Reshaping a nanobody against the NrdR ATP-cone domain

The starting design is a 115-residue nanobody that lays all three CDR loops against helices of the ATP-cone domain of NrdR, a transcriptional repressor from Geobacter sulfurreducens.

Target sequence: PLVLKKDGRREPFDRLKLIAGIQKACEKRQVSRETIERLVDRLEARLPELGEKEVPSTTIGEWVMTELHDIDEVAYVRFASVYRSFKDVNE

Starting nanobody: QVQLQESGGGLVQAGGSLRLSCAASGSVSSIFFMTWYRQAPGKQREWVATMFEGLPPEYASSVEGRFTLSRDNAKNTVYLQMNSLKPEDTAVYYCNLPQKMEAYWGQGTQVTVSS

Backbone model:
Amino acid sequence: PLVLKKDGRREPFDRLKLIAGIQKACEKRQVSRETIERLVDRLEARLPELGEKEVPSTTIGEWVMTELHDIDEVAYVRFASVYRSFKDVNE
Amino acid sequence: QVQLQESGGGLVQAGGSLRLSCAASGSVSSIFFMTWYRQAPGKQREWVATMFEGLPPEYASSVEGRFTLSRDNAKNTVYLQMNSLKPEDTAVYYCNLPQKMEAYWGQGTQVTVSS
């Protein structure tokens, strides 16, 4: 599905961009690349299940934050801080 | 599975106060991220405030300085203290909890502010 940005733009879901954003939040944390990729795999598998042609970028950011909270609390805080500052979670 | 119940709405005169509660039950261990939205008659639902564990909460500009989030982790409940209420605050207020790639919503609580 397309990702609906806060400014109204629509973009295809970009897995690599999302992984990069999560990796930045996990910098210097004990969170493997594999763990991050599995998180994104679960998210990608969930997207078609919604049955929507468009998914707000804020929904994706919320899912990432809640998954990171279970994985590494510091990574969660870092991602949430960036999420609050960004126009879009995929930067 | 998570269930959310809003409460605390009602009728109040302009300038008055109300405290809304969002109580979570079911398969929830703690509330670390939660958002309040509101929807006035004939309008789109709008964001009001977001609670983050470990960070300061955020508020919409229309309510900043008047509304305050707080929480009671022992009760899995988030509160929205609404002061200096205005007629334009009249709406159904909903809490939203994303968890485990789901989004949970309450049924809403009506707030009516008369002039």

Numbering runs sequentially along each chain, with no antibody scheme. CDR1 sits near the target's Met65 and His69, CDR2 extends along its Tyr76 to Arg84 stretch, and CDR3 reaches its Arg46 and Trp63. All structures and outcomes here are computed predictions, not measurements. Each design adds substitutions to the baseline, the best design so far, and is compared with it.

1. What does Met101Leu do in CDR3? The methionine rests against target Arg42, Leu43, Arg46, Trp63 and Glu67, with a backbone hydrogen bond to Arg46. Result: The design ranks far worse. No reliable pose emerges, but a branched leucine may fit poorly where a slender, flexible methionine can thread between neighbours.

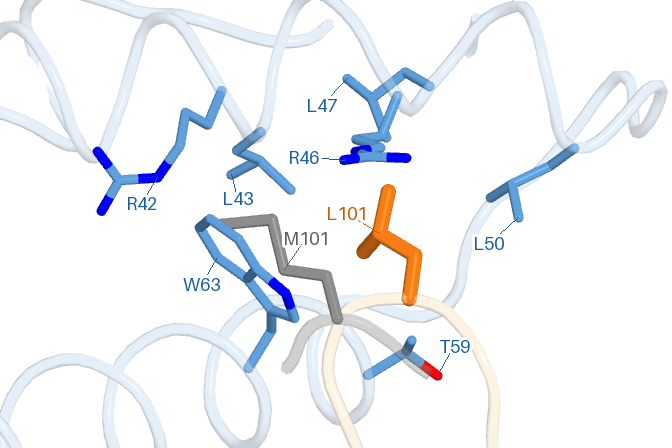
Met101Leu near target Arg42, Leu43, Arg46 and Trp63, with the old side chain gray, the new one orange and target residues blue. Only one of the repeated predictions is pictured each time, with dashes for its possible hydrogen bonds; the text counts only contacts that most of the models share.

2. How does Phe32Ser fare in CDR1? The phenylalanine lies against target Thr66, His69 and Tyr76 and has a backbone hydrogen bond to Tyr76. Result: It ranks far worse, and the binder cannot be placed with confidence. Small, polar serine probably leaves bare the surface that the ring covers.

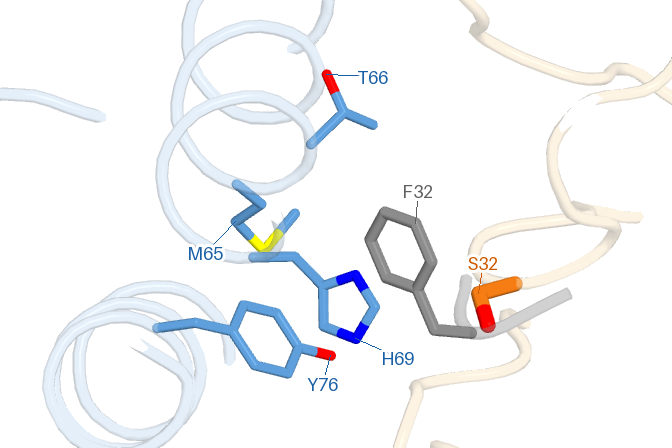
Phe32Ser beside target Met65, Thr66, His69 and Tyr76.

3. What happens with Leu55Thr in CDR2? The leucine nestles against target Val77, Ala80, Ser81 and Arg84. Result: This design ranks far worse and has no dependable pose. Threonine is shorter and more polar, which likely suits the nonpolar valine and alanine poorly.

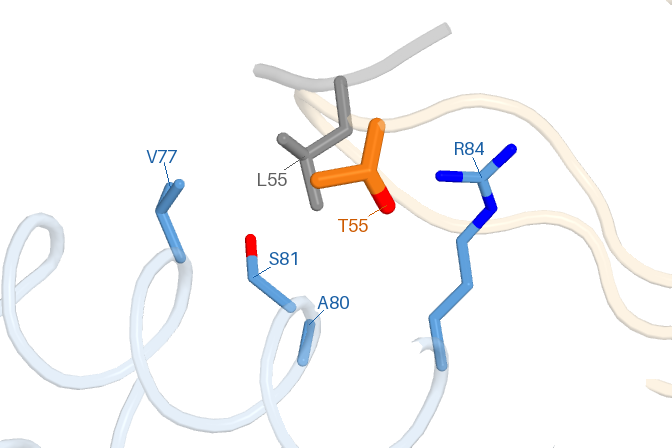
Leu55Thr facing target Val77, Ala80, Ser81 and Arg84.

4. What about Glu53Val + Met101Tyr? In CDR2, Glu53 hydrogen-bonds to target His69 and has a backbone bond to Tyr76, though it sits near the like-charged Glu73. Met101 occupies the patch around target Leu43 and Trp63. Result: The pair ranks worse. Valine only grazes the target and loses those bonds. Tyrosine gains a hydrogen bond to target Glu67 but gives up Leu43, and binder Glu102 loses its salt bridge to target Arg46. Either substitution could be responsible.

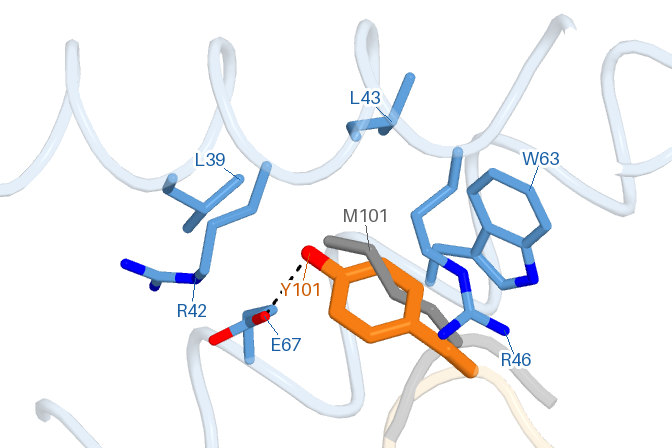
Met101Tyr among target Arg42, Leu43, Arg46, Trp63 and Glu67.

5. How does Glu53Tyr compare? It replaces the glutamate that bonds to target His69 and lies near Glu73. Result: It ranks worse. Tyrosine keeps the backbone bond to target Tyr76 but leans on His69 without hydrogen-bonding to it. Although new contacts form elsewhere, binder Phe32 loses target Tyr76 and binder Leu55 loses target Val77, suggesting that the bulky ring unsettles its neighbours.

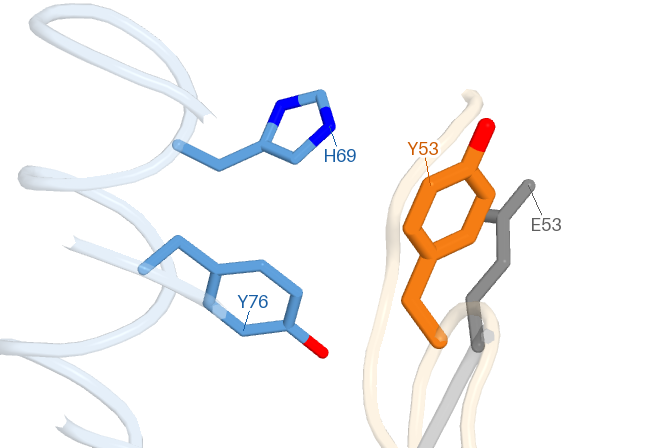
Glu53Tyr near target His69 and Tyr76, with the old binder overlaid on the new pose.

6. What follows from Lys100Thr in CDR3? The lysine only brushes target Thr66, Glu67 and Asp70. Result: The design ranks far worse, with no trustworthy placement. Such light contacts do not explain this, though a positive charge near acidic residues may matter, or threonine may alter the loop's shape.

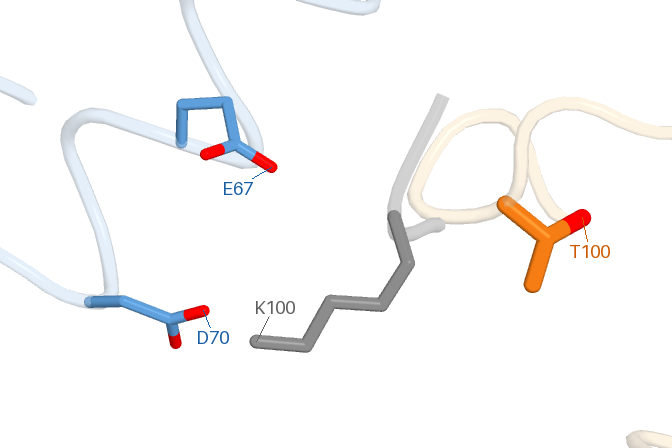
Lys100Thr near target Glu67 and Asp70, with the variant overlaid on the earlier pose.

7. Where does Phe32Tyr + Leu55Asn land? Phe32 covers target Thr66, His69 and Tyr76, while Leu55 covers the surface around target Val77 and Ala80. Result: It ranks far worse, and its pose is uncertain. Both substitutions put polar groups where nonpolar side chains pack, a plausible cost that cannot be divided between them.

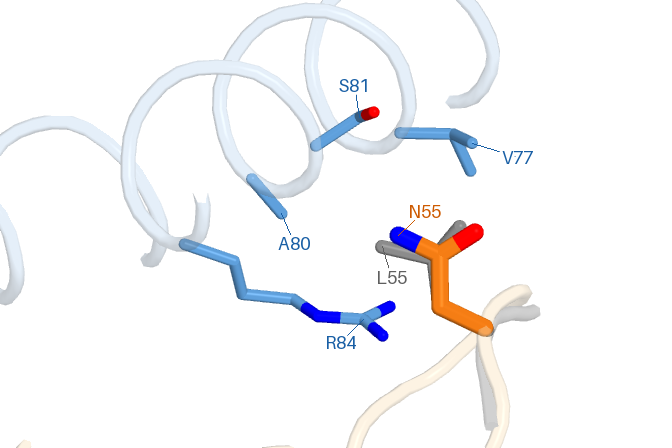
Leu55Asn near target Val77, Ala80, Ser81 and Arg84, with the variant overlaid on the earlier pose.

8. What does Ala103Gln do in CDR3? The alanine makes no lasting contact with the target. Result: The design ranks better and becomes the baseline, so Gln103 is carried forward. Glutamine hydrogen-bonds to target Glu62, and binder Glu102 gains a backbone hydrogen bond to target Trp63. The longer side chain probably helps by bringing an amide to a carboxylate that alanine cannot reach.

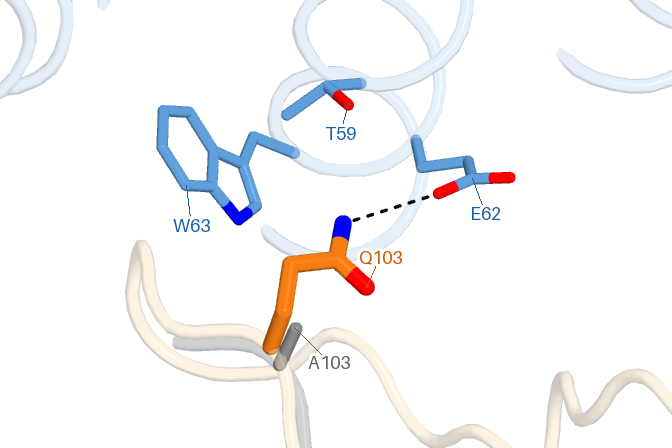
Ala103Gln beside target Thr59, Glu62 and Trp63.

9. How does Phe52Trp + Pro98Tyr fare? In CDR2, Phe52 touches target Met65, Ala80, Tyr83 and Arg84, while Pro98 in CDR3 rests on target Glu62. Result: The combination ranks far worse and yields no convincing pose. Either larger side chain could crowd the interface, and removing proline may also loosen CDR3.

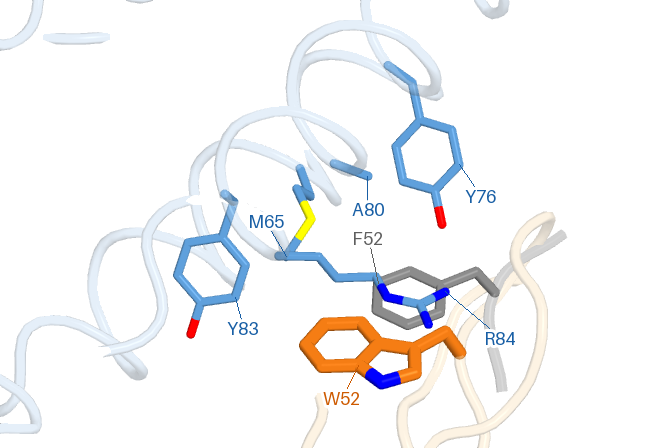
Phe52Trp among target Met65, Tyr76, Ala80, Tyr83 and Arg84.

10. What is the effect of Glu58Gln in CDR2? The glutamate lies against target Arg84 and forms a salt bridge with it. Result: This one ranks worse. Glutamine keeps the packing but trades the salt bridge for a hydrogen bond to the arginine's backbone, while binder Glu102 loses its bond to target Trp63. A negative charge may be preferred beside this arginine.

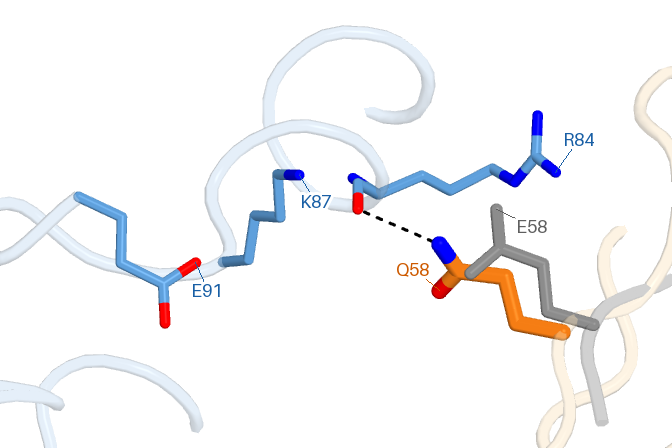
Glu58Gln near target Arg84, Lys87 and Glu91.

11. What comes of Phe32Leu + Pro98Ala? The phenylalanine spans target Thr66, His69 and Tyr76, and the proline touches target Glu62. Result: Together they rank far worse. Leucine keeps Thr66 and His69 but loses Tyr76, alanine makes only glancing contact, and binder Glu53 loses its hydrogen bond to target His69. Thinner packing at either site could be the cause.

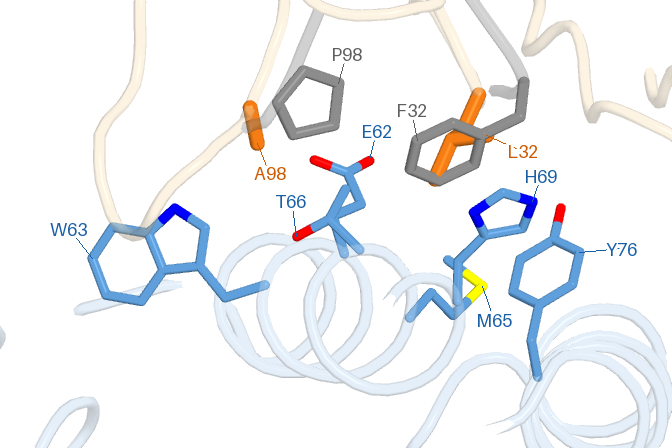
Phe32Leu + Pro98Ala with target Glu62, Thr66, His69 and Tyr76.

12. How does Leu55Val compare? The leucine reaches across target Val77, Ala80, Ser81 and Arg84. Result: Valine ranks worse. Of those contacts it retains only Val77, although binder Pro57 gains a backbone hydrogen bond to target Arg84. Being nonpolar is apparently not enough without leucine's reach.

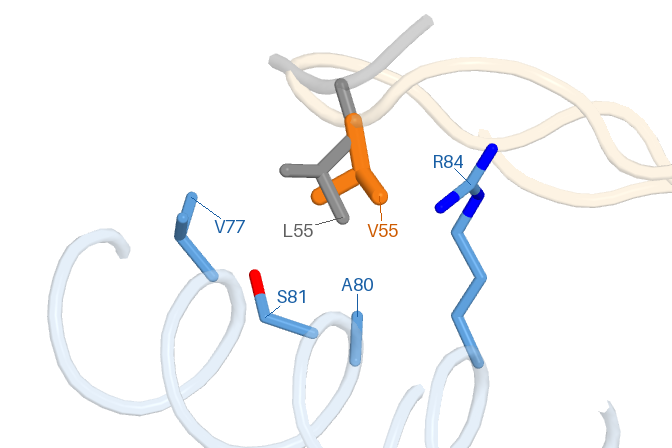
Leu55Val facing target Val77, Ala80, Ser81 and Arg84.

13. What happens with Glu58Tyr + Glu102Trp? These glutamates form salt bridges with target Arg84 and Arg46 respectively, and Glu102 has its backbone bond to target Trp63. Result: The design ranks far worse. Each ring lies against the corresponding arginine, but the salt bridges and backbone bond vanish. Aromatic packing seems a poor replacement, though neither substitution is tested alone.

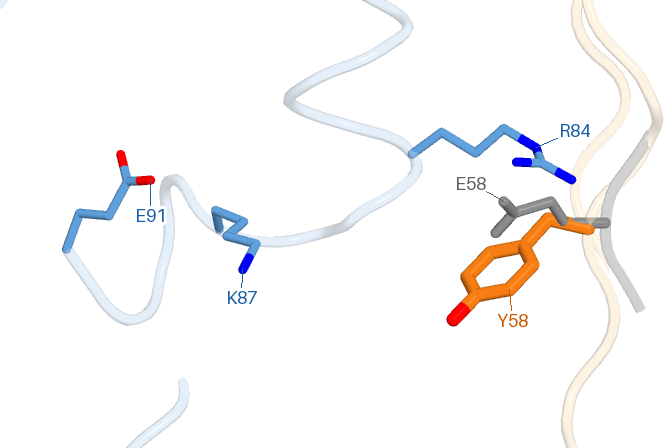
Glu58Tyr near target Arg84, Lys87 and Glu91.

14. Where does Phe33Tyr + Glu102Ser land? In CDR1, Phe33 contacts target Glu62, Met65 and Tyr83, while Glu102 bonds to target Arg46 and Trp63. Result: It ranks about the same, and the baseline stays. Tyrosine adds a hydrogen bond to Glu62 but loses Tyr83, and serine merely skims the glutamate's partners. A gain may offset a loss, or neither substitution may matter much.

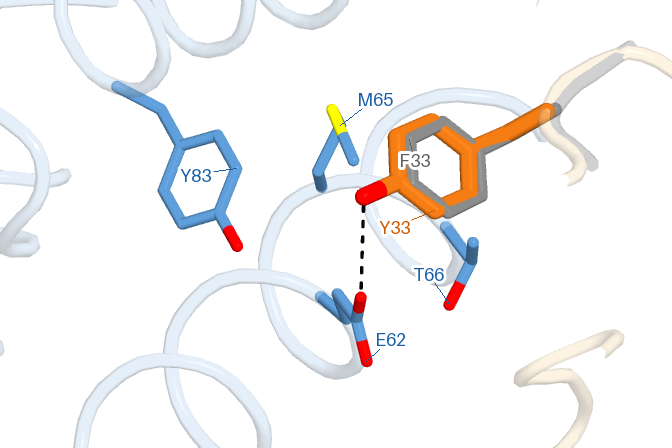
Phe33Tyr among target Glu62, Met65, Thr66 and Tyr83.

15. What about Phe32Leu + Glu53His? Both original residues engage target His69 and Tyr76. Result: The pair ranks worse. Histidine hydrogen-bonds to target Glu73 instead of His69 and lies against Tyr76, which Leu32 again fails to reach. Binder Leu55 also loses target Val77. Relieving the charge repulsion apparently does not outweigh these losses.

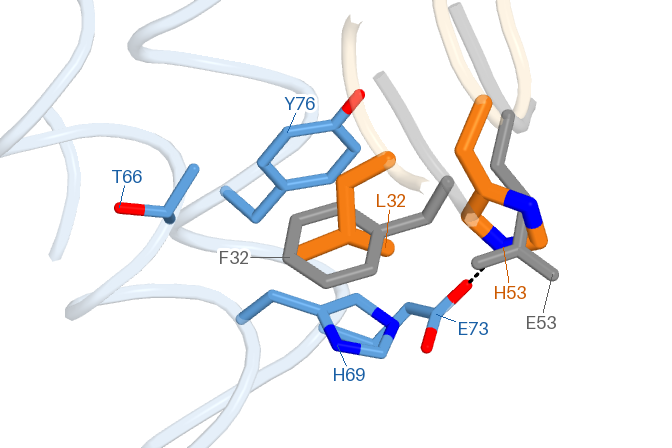
Phe32Leu + Glu53His with target Thr66, His69, Glu73 and Tyr76.

16. What does Leu55Tyr do? The leucine sits on the helix surface formed by target Val77, Ala80, Ser81 and Arg84. Result: Tyrosine ranks far worse, leaving no reliable model of the complex. Its long, rigid ring is probably too large for the site.

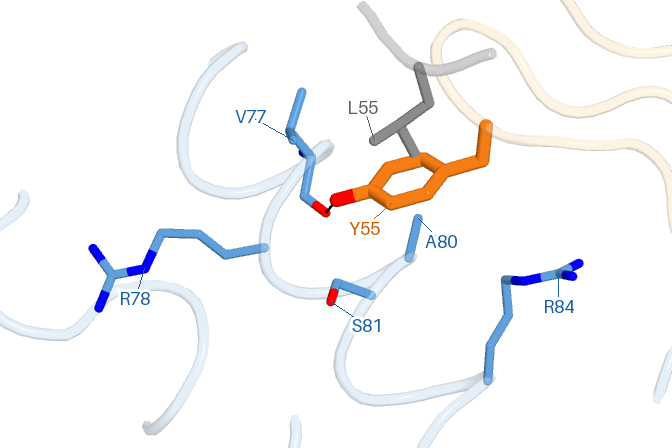
Leu55Tyr facing target Val77, Ala80, Ser81 and Arg84.

17. How does Phe52Tyr + Glu58Asp fare? Phe52 contacts target Met65, Ala80, Tyr83 and Arg84, and Glu58 forms the salt bridge to that arginine. Result: The design ranks better and becomes the baseline. Tyrosine keeps the ring's contacts except Ala80. Aspartate still touches Arg84, but without the salt bridge and near the like-charged target Asp88. Binder Pro57 gains a backbone bond to target Arg84, and binder Gln103 settles against target Thr59. A subtle reseating may help, but the contacts do not clearly explain the gain, and neither substitution can take sole credit.

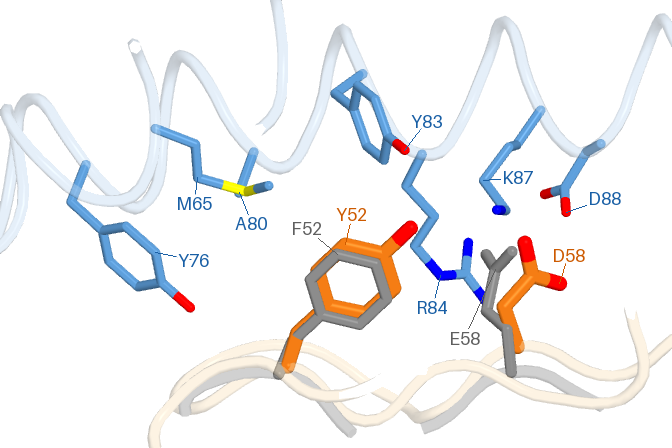
Phe52Tyr + Glu58Asp with target Met65, Ala80, Tyr83, Arg84 and Asp88.

The best design overall carries Phe52Tyr + Glu58Asp + Ala103Gln. It ranks far better than the start, and its interface is predicted with confidence.

Final nanobody: QVQLQESGGGLVQAGGSLRLSCAASGSVSSIFFMTWYRQAPGKQREWVATMYEGLPPDYASSVEGRFTLSRDNAKNTVYLQMNSLKPEDTAVYYCNLPQKMEQYWGQGTQVTVSS

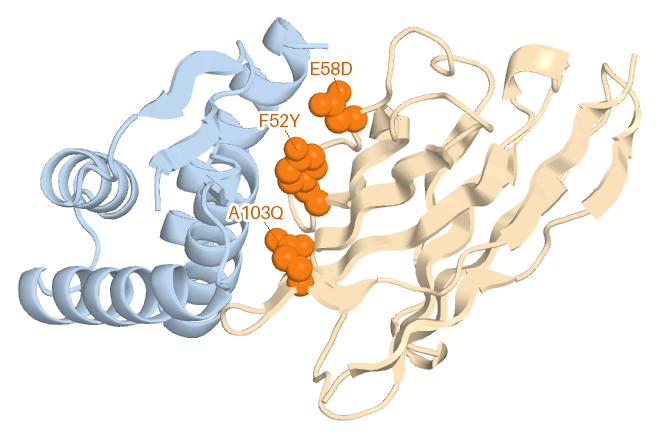
The whole final complex, with the target pale blue, the binder pale orange and side chains that differ from the start as orange spheres.

Against this target, the predictions favor closely fitted nonpolar side chains: binder Phe32 on target Thr66, His69 and Tyr76, binder Leu55 on target Val77 and Ala80, and binder Met101 around target Leu43 and Trp63. Aromatic rings at binder positions 33 and 52 cover target Met65.

Around that core, they favor polar partners. Binder Gln103 and Glu53 hydrogen-bond to target Glu62 and His69 respectively, and binder Lys100 forms a salt bridge with target Asp70 in the final model. An acidic residue at binder position 58 appears to suit target Arg84, even without a salt bridge. Binder Glu102 pairs with target Arg46, although serine is tolerated there alongside Phe33Tyr.

The predictions argue against shrinking Phe32, replacing Lys100 with threonine, or changing the size or shape of Leu55 and Met101. They also disfavor the paired bulky substitutions at binder positions 52 and 98, or 58 and 102. What they favor is an intact core, conservative changes, and a new hydrogen bond from a position that has no steady contact to lose.